# Fitting a minibinder to the helices of bacteriohemerythrin

Target, bacteriohemerythrin from Desulfobacter: MIKRIQWQTKYKIGIKEVDLQHEYFALLINRLGSELFLTNSIHYKHRLMEELSLYASFHFISEENMMMKANFPDYKGHARLHRKLLSRLNDQINYFCSEKVTEESIINFLVSWFFEHTLEHDKAFSLFLNEK

Starting binder, 93 residues: MTAEELVEEIERYLRKMLDGSPEERRRYLRKILRIFRRNPEELSEYIYDSDNIDDDLRFILAFAEFLSEQNRGDKAAASLIARFFYRLFIASR

The site is a helical surface of the target. Its hydrophobic and aromatic residues, including L20, Y24, L28, L54, Y55, F58 and I61, are bordered by charged ones such as K16, R31, R47, E50 and E51. The binder meets it mainly through helices 4 and 5.

All structures and binding changes here come from a computational model, and none is measured. Each round edits the current lead, initially the starting binder.

## Along helix 5

Problem 1. The edit is K to L at position 75, where the lysine grazes target R47. Is this variant predicted to be the better binder?

Solution. No, it is predicted to be far worse, and the model cannot place it reliably. So faint an original contact does not explain the loss.

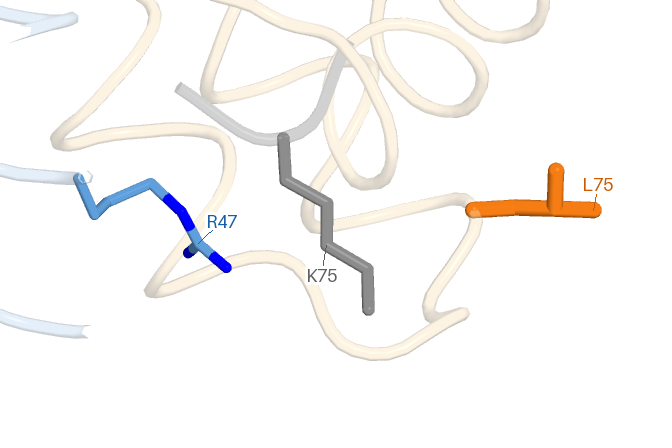
K to L at position 75 near target R47, overlaid on the earlier pose, with the old side chain gray, the new one orange and the target blue. In every panel, a dashed line is a polar contact in that particular model; the text follows the consensus of the predictions, so the two can differ.

Problem 2. The edit is L to F at position 80, which rests against target L28 and Y55. How does the variant fare against the current lead?

Solution. It fares far worse in the prediction, with no dependable docking. Both side chains are hydrophobic, so the ring may be too bulky or rigid here.

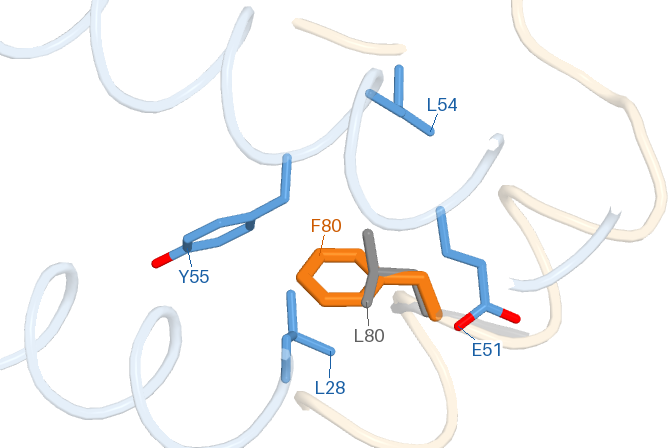
L to F at position 80, overlaid on the earlier pose beside target L28, E51, L54 and Y55.

Problem 3. The edits are R to Y at position 83 and L to V at position 88. The arginine forms a salt bridge with target E51 and lies near the like-charged R31; the leucine contacts target L20 and Y24. How is recognition altered?

Solution. Predicted recognition worsens greatly, and the binding geometry is uncertain. Losing a charge pair or shortening a hydrophobic side chain could each contribute.

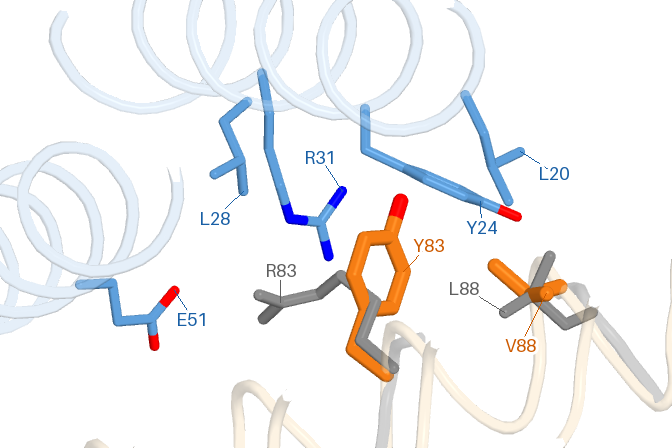
R to Y at position 83 and L to V at position 88, overlaid on the earlier pose near target L20, Y24, R31 and E51.

Problem 4. The edits are L to F at position 80 and R to P at position 83, whose partners include target Y55 and E51, respectively. Is the target held more firmly?

Solution. No, it is predicted to be held far less firmly, in no clear orientation. F80 is already costly alone, and proline may also disrupt the helix.

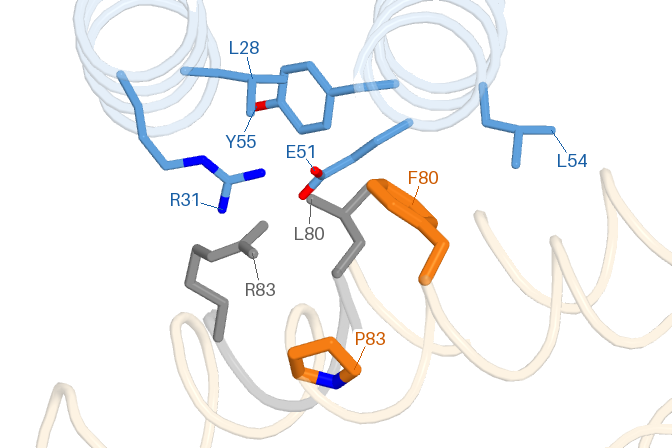
L to F at position 80 and R to P at position 83, with target L28, R31, E51 and Y55.

Problem 5. The edits are A to F at position 77, which brushes target L54, and L to Y at position 88, which contacts target L20 and Y24. Does binding go down?

Solution. Yes, predicted binding drops steeply, and no trustworthy complex emerges. Either new ring might crowd the interface.

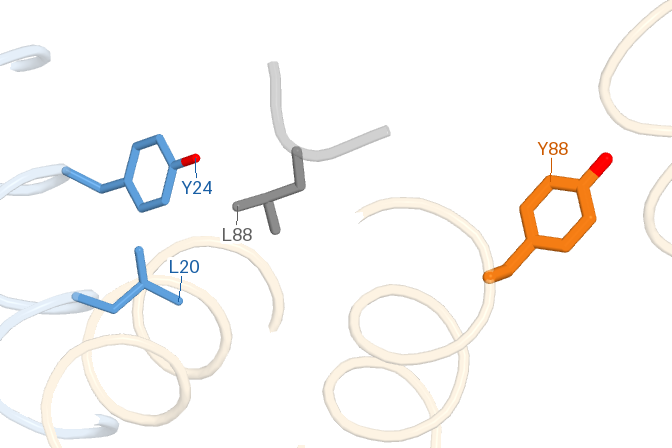
L to Y at position 88, overlaid on the earlier pose beside target L20 and Y24.

## The aromatic surface and its rim

Problem 6. The edits are F to L at position 63, in helix 4 against target F58, and A to D at position 77, just reaching target L54. Is this a stronger or weaker candidate?

Solution. It is predicted to be much weaker, with its placement unresolved. The pair removes an aromatic contact and puts a charge near a leucine; either could be responsible.

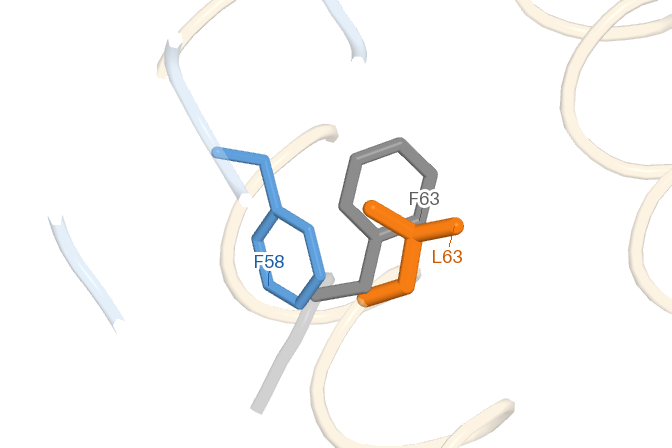
F to L at position 63, with target F58.

Problem 7. The edits are R to L at position 83, the partner of target E51, and F to Y at position 84, which lies against target Y24 and Y55. Is the variant predicted to bind better?

Solution. No, far worse, and the model settles on no reliable arrangement. Leucine cannot keep the salt bridge, and the added hydroxyl may be awkward to bury, but their effects cannot be separated.

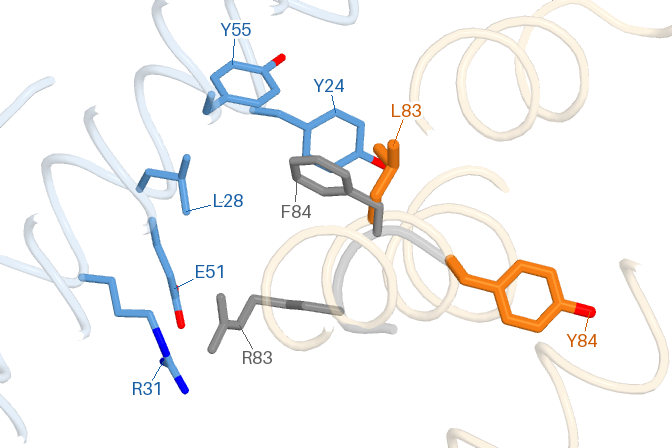
R to L at position 83 and F to Y at position 84, overlaid on the earlier pose near target Y24, E51 and Y55.

Problem 8. The edit is R to D at position 87 in helix 5. The arginine forms a salt bridge with target E23 and leans on target Y24 and L27. How does the variant fare?

Solution. It fares better in the prediction and becomes the current lead. D87 keeps only the Y24 contact, and binder D55 no longer packs against target K16. The gain may be electrostatic: an acid replaces a positive charge one turn from binder R83, which is already close to target R31.

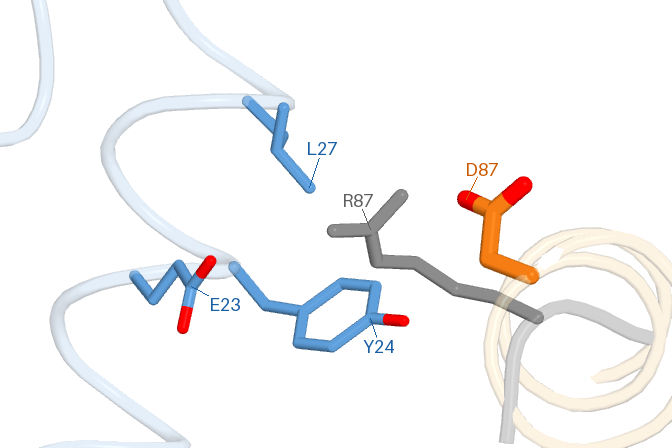
R to D at position 87, with target E23, Y24 and L27.

Problem 9. The edit is A to E at position 76, near the start of helix 5, where alanine lightly touches target R47, E50 and E51. How does recognition change?

Solution. Predicted recognition worsens sharply. E76 presses against target E50, while binder R72 gains a salt bridge to E50 and binder D55 regains its packing on target K16. Placing an acid beside the target's glutamates probably outweighs these additions.

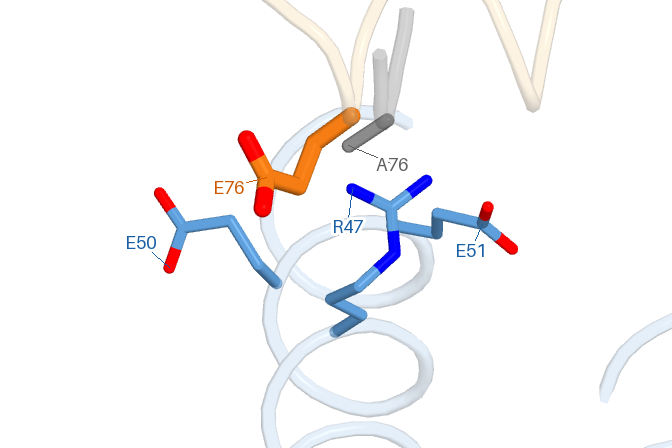
A to E at position 76, with target R47, E50 and E51.

Problem 10. The edit is F to E at position 66 in helix 4, where the ring nestles among target L54, S57, F58 and I61. Is the target bound more firmly?

Solution. No, far less firmly in the model, which finds no convincing fit. This largely nonpolar patch probably needs the ring's broad surface and offers a carboxylate little compensation for losing its water.

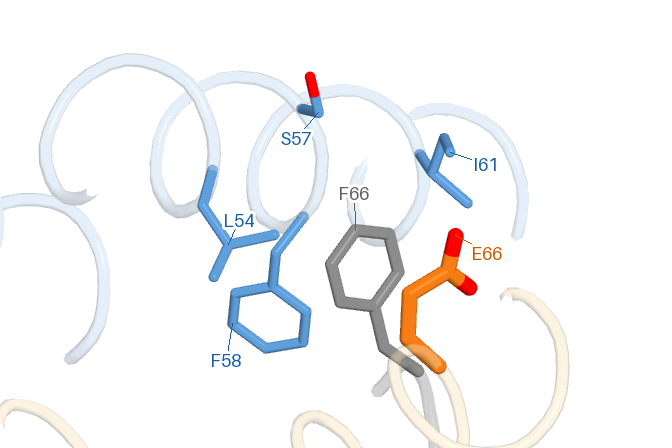
F to E at position 66, overlaid on the earlier pose among target L54, S57, F58 and I61.

## Around target E51 and F58

Problem 11. The edits are S to R at position 79, which hydrogen-bonds to target E51, and D to M at position 87, which contacts target Y24. Does binding go down?

Solution. Yes, it is predicted to fall a long way. R79 makes salt bridges with target E50 and E51 but presses against the like-charged R47, and M87 contacts target L27 instead of Y24. Repulsion, loss of the acid at 87, or both may cancel the benefit of the new bridges.

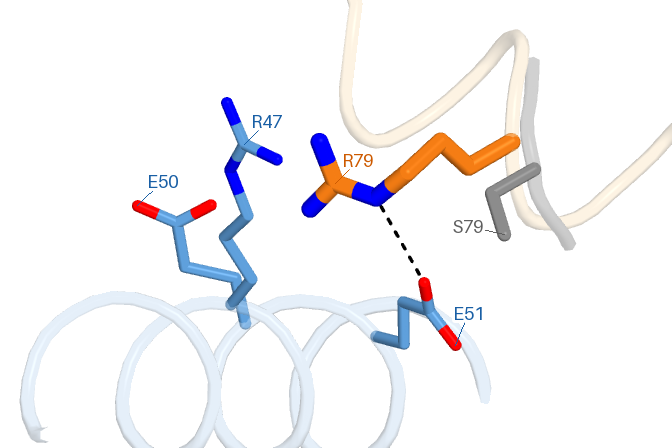
S to R at position 79, with target R47, E50 and E51.

Problem 12. The edit is R to Y at position 83, alone. The arginine bridges to target E51 while resting against target R31. Is this a stronger or weaker candidate?

Solution. Neither; it is predicted to be about equivalent, and the current lead stays. Y83 and binder L80 both gain contact with target L28, while binder F59 loses target F58. In this setting, new packing and relief from repulsion may offset the missing salt bridge.

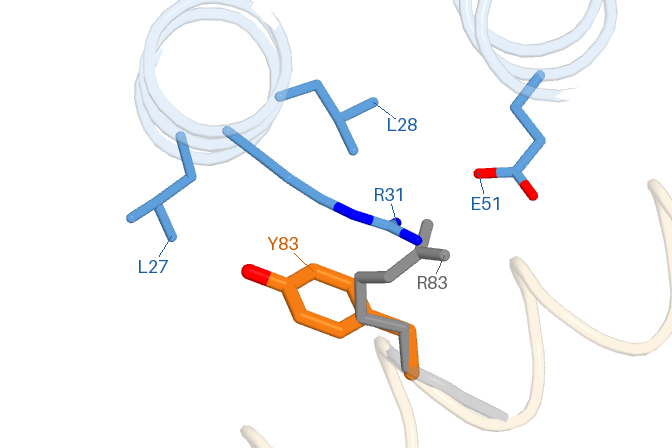
R to Y at position 83, with target L27, L28, R31 and E51.

Problem 13. The edits are F to L at position 59 and A to P at position 76. The phenylalanine, in helix 4, contacts target L20, Q21, Y55 and F58; the alanine skims target R47, E50 and E51. Is the variant predicted to be the better binder?

Solution. Yes, predicted better, and both edits enter the current lead. L59 keeps L20, Q21 and F58 but gives up Y55, and P76 rests against E50. Leucine may fit more easily, and proline, often tolerated early in a helix, adds contact without charge. Neither can be credited alone.

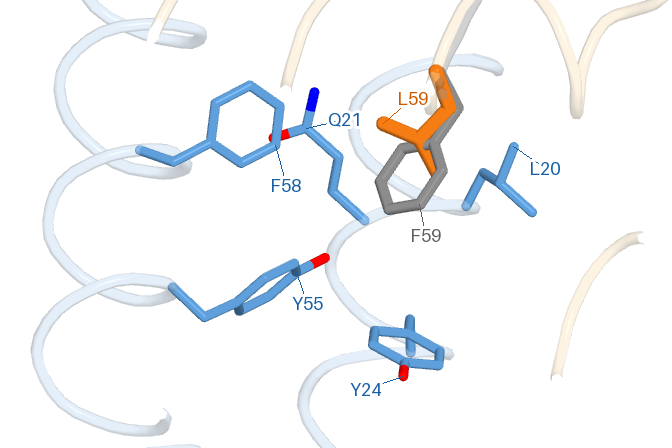
F to L at position 59, with target L20, Q21, Y24, Y55 and F58.

Problem 14. The edit is again R to Y at position 83, now alongside binder L59 and P76. The arginine still pairs with target E51 and touches target R31. How does the variant fare?

Solution. It fares far worse in the prediction. Y83 lies against R31, with neither the E51 bridge nor the L28 contact of round 12, and binder D87 loses a hydrogen bond to target Y24. Tyrosine seems tolerable only when other packing compensates.

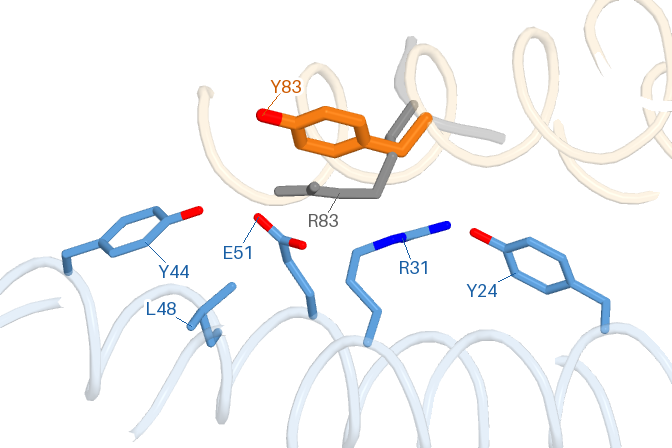
R to Y at position 83, with target Y24, R31 and E51.

## Helices 3, 4 and 5 and a loop

Problem 15. The edits are F to I at position 63 and F to I at position 66. Both rings touch target F58, and F66 also meets target L54, S57 and I61. What happens to recognition?

Solution. Predicted recognition deteriorates badly, leaving the docking in doubt. Hydrophobicity alone appears insufficient: smaller, branched side chains may fail to cover this patch, though either edit could dominate.

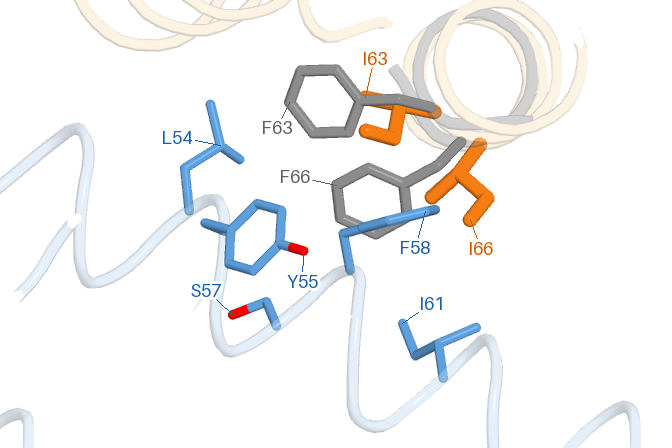
F to I at positions 63 and 66, overlaid on the earlier pose near target L54, S57, F58 and I61.

Problem 16. The edits are F to V at position 63, against target F58, and R to K at position 83, between target R31 and E51. Is the target gripped more firmly?

Solution. No, the predicted grip is far weaker, with no well-defined binding mode. Lysine keeps the charge but not arginine's hydrogen-bonding geometry, and valine offers much less surface than a ring. Either may matter.

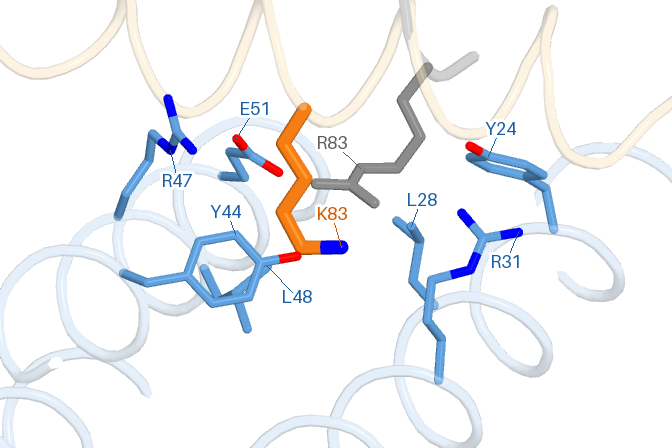
R to K at position 83, overlaid on the earlier pose near target R31, R47 and E51.

Problem 17. The edit is S to F at position 44, in the binder's helix 3, where serine makes no consistent contact with the target. Does binding go down?

Solution. Yes, predicted binding falls heavily, and the complex cannot be modelled with confidence. Interface contacts do not explain this; the ring might disturb the binder's own fold.

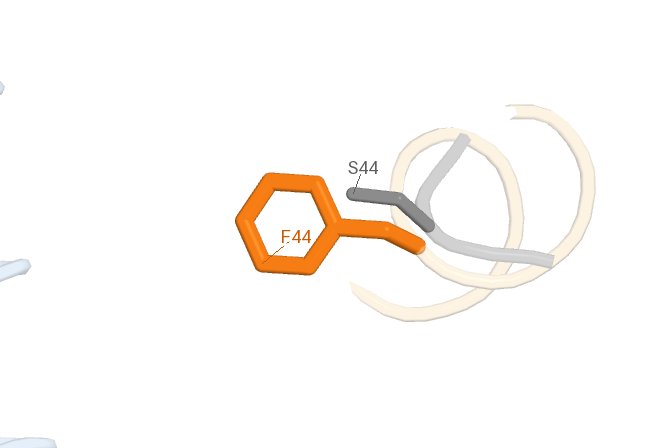
S to F at position 44, with no target residue near enough to draw.

Problem 18. The edits are G to A at position 20, in a binder loop with no lasting target contact, and F to I at position 84, against target Y24 and Y55. Is this a stronger or weaker candidate?

Solution. It is predicted to be stronger, and both edits are kept. I84 retains both tyrosine contacts, binder A20 still has no steady partner, and binder L59 loses target F58. Isoleucine may fit the tyrosines better, or alanine may stiffen the loop; the round cannot distinguish these.

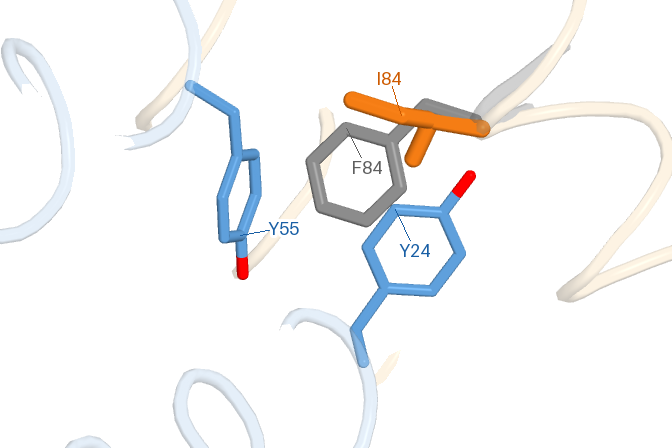
F to I at position 84, with target Y24 and Y55.

## What the target asks of a binder

The best design overall carries A20, L59, P76, I84 and D87. It is predicted to bind far better than the starting binder, through a confidently modelled interface.

Final binder: MTAEELVEEIERYLRKMLDASPEERRRYLRKILRIFRRNPEELSEYIYDSDNIDDDLRLILAFAEFLSEQNRGDKPAASLIARIFYDLFIASR

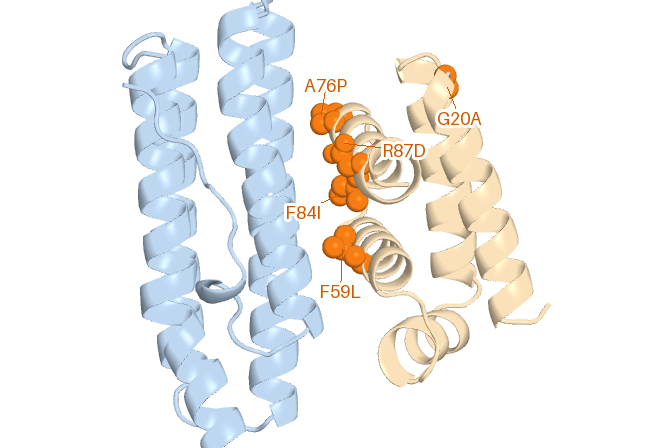
The whole final complex, with the target pale blue, the binder pale orange and the side chains that differ from the start as orange spheres.

The predictions favor keeping binder F63 and F66 as aromatic cover for target L54 and F58, with F66 also reaching S57 and I61. Beside them, they favor medium-sized aliphatic side chains: binder L59 against target L20 and Q21, L80 against L54 and Y55, and I84 against Y24 and Y55. Binder L59 and I84 each arrive with a second edit, so their individual value is less certain.

At the polar rim, the predictions favor binder S79 and R83 paired with target E51, and a compact, uncharged residue at 76 beside target R47 and E50. They also favor an acid at 87, which in the final model hydrogen-bonds to target Y24 and forms a salt bridge with R31. Binder D55 and R58 bridge to target K16 and E17, though no round tests them.

The predictions argue against an acid at binder position 66 or 76, phenylalanine at 80, and replacing R83, where tyrosine at best breaks even. They also caution against leucine at 75 and phenylalanine at 44, both costly although those positions make little or no contact with the target.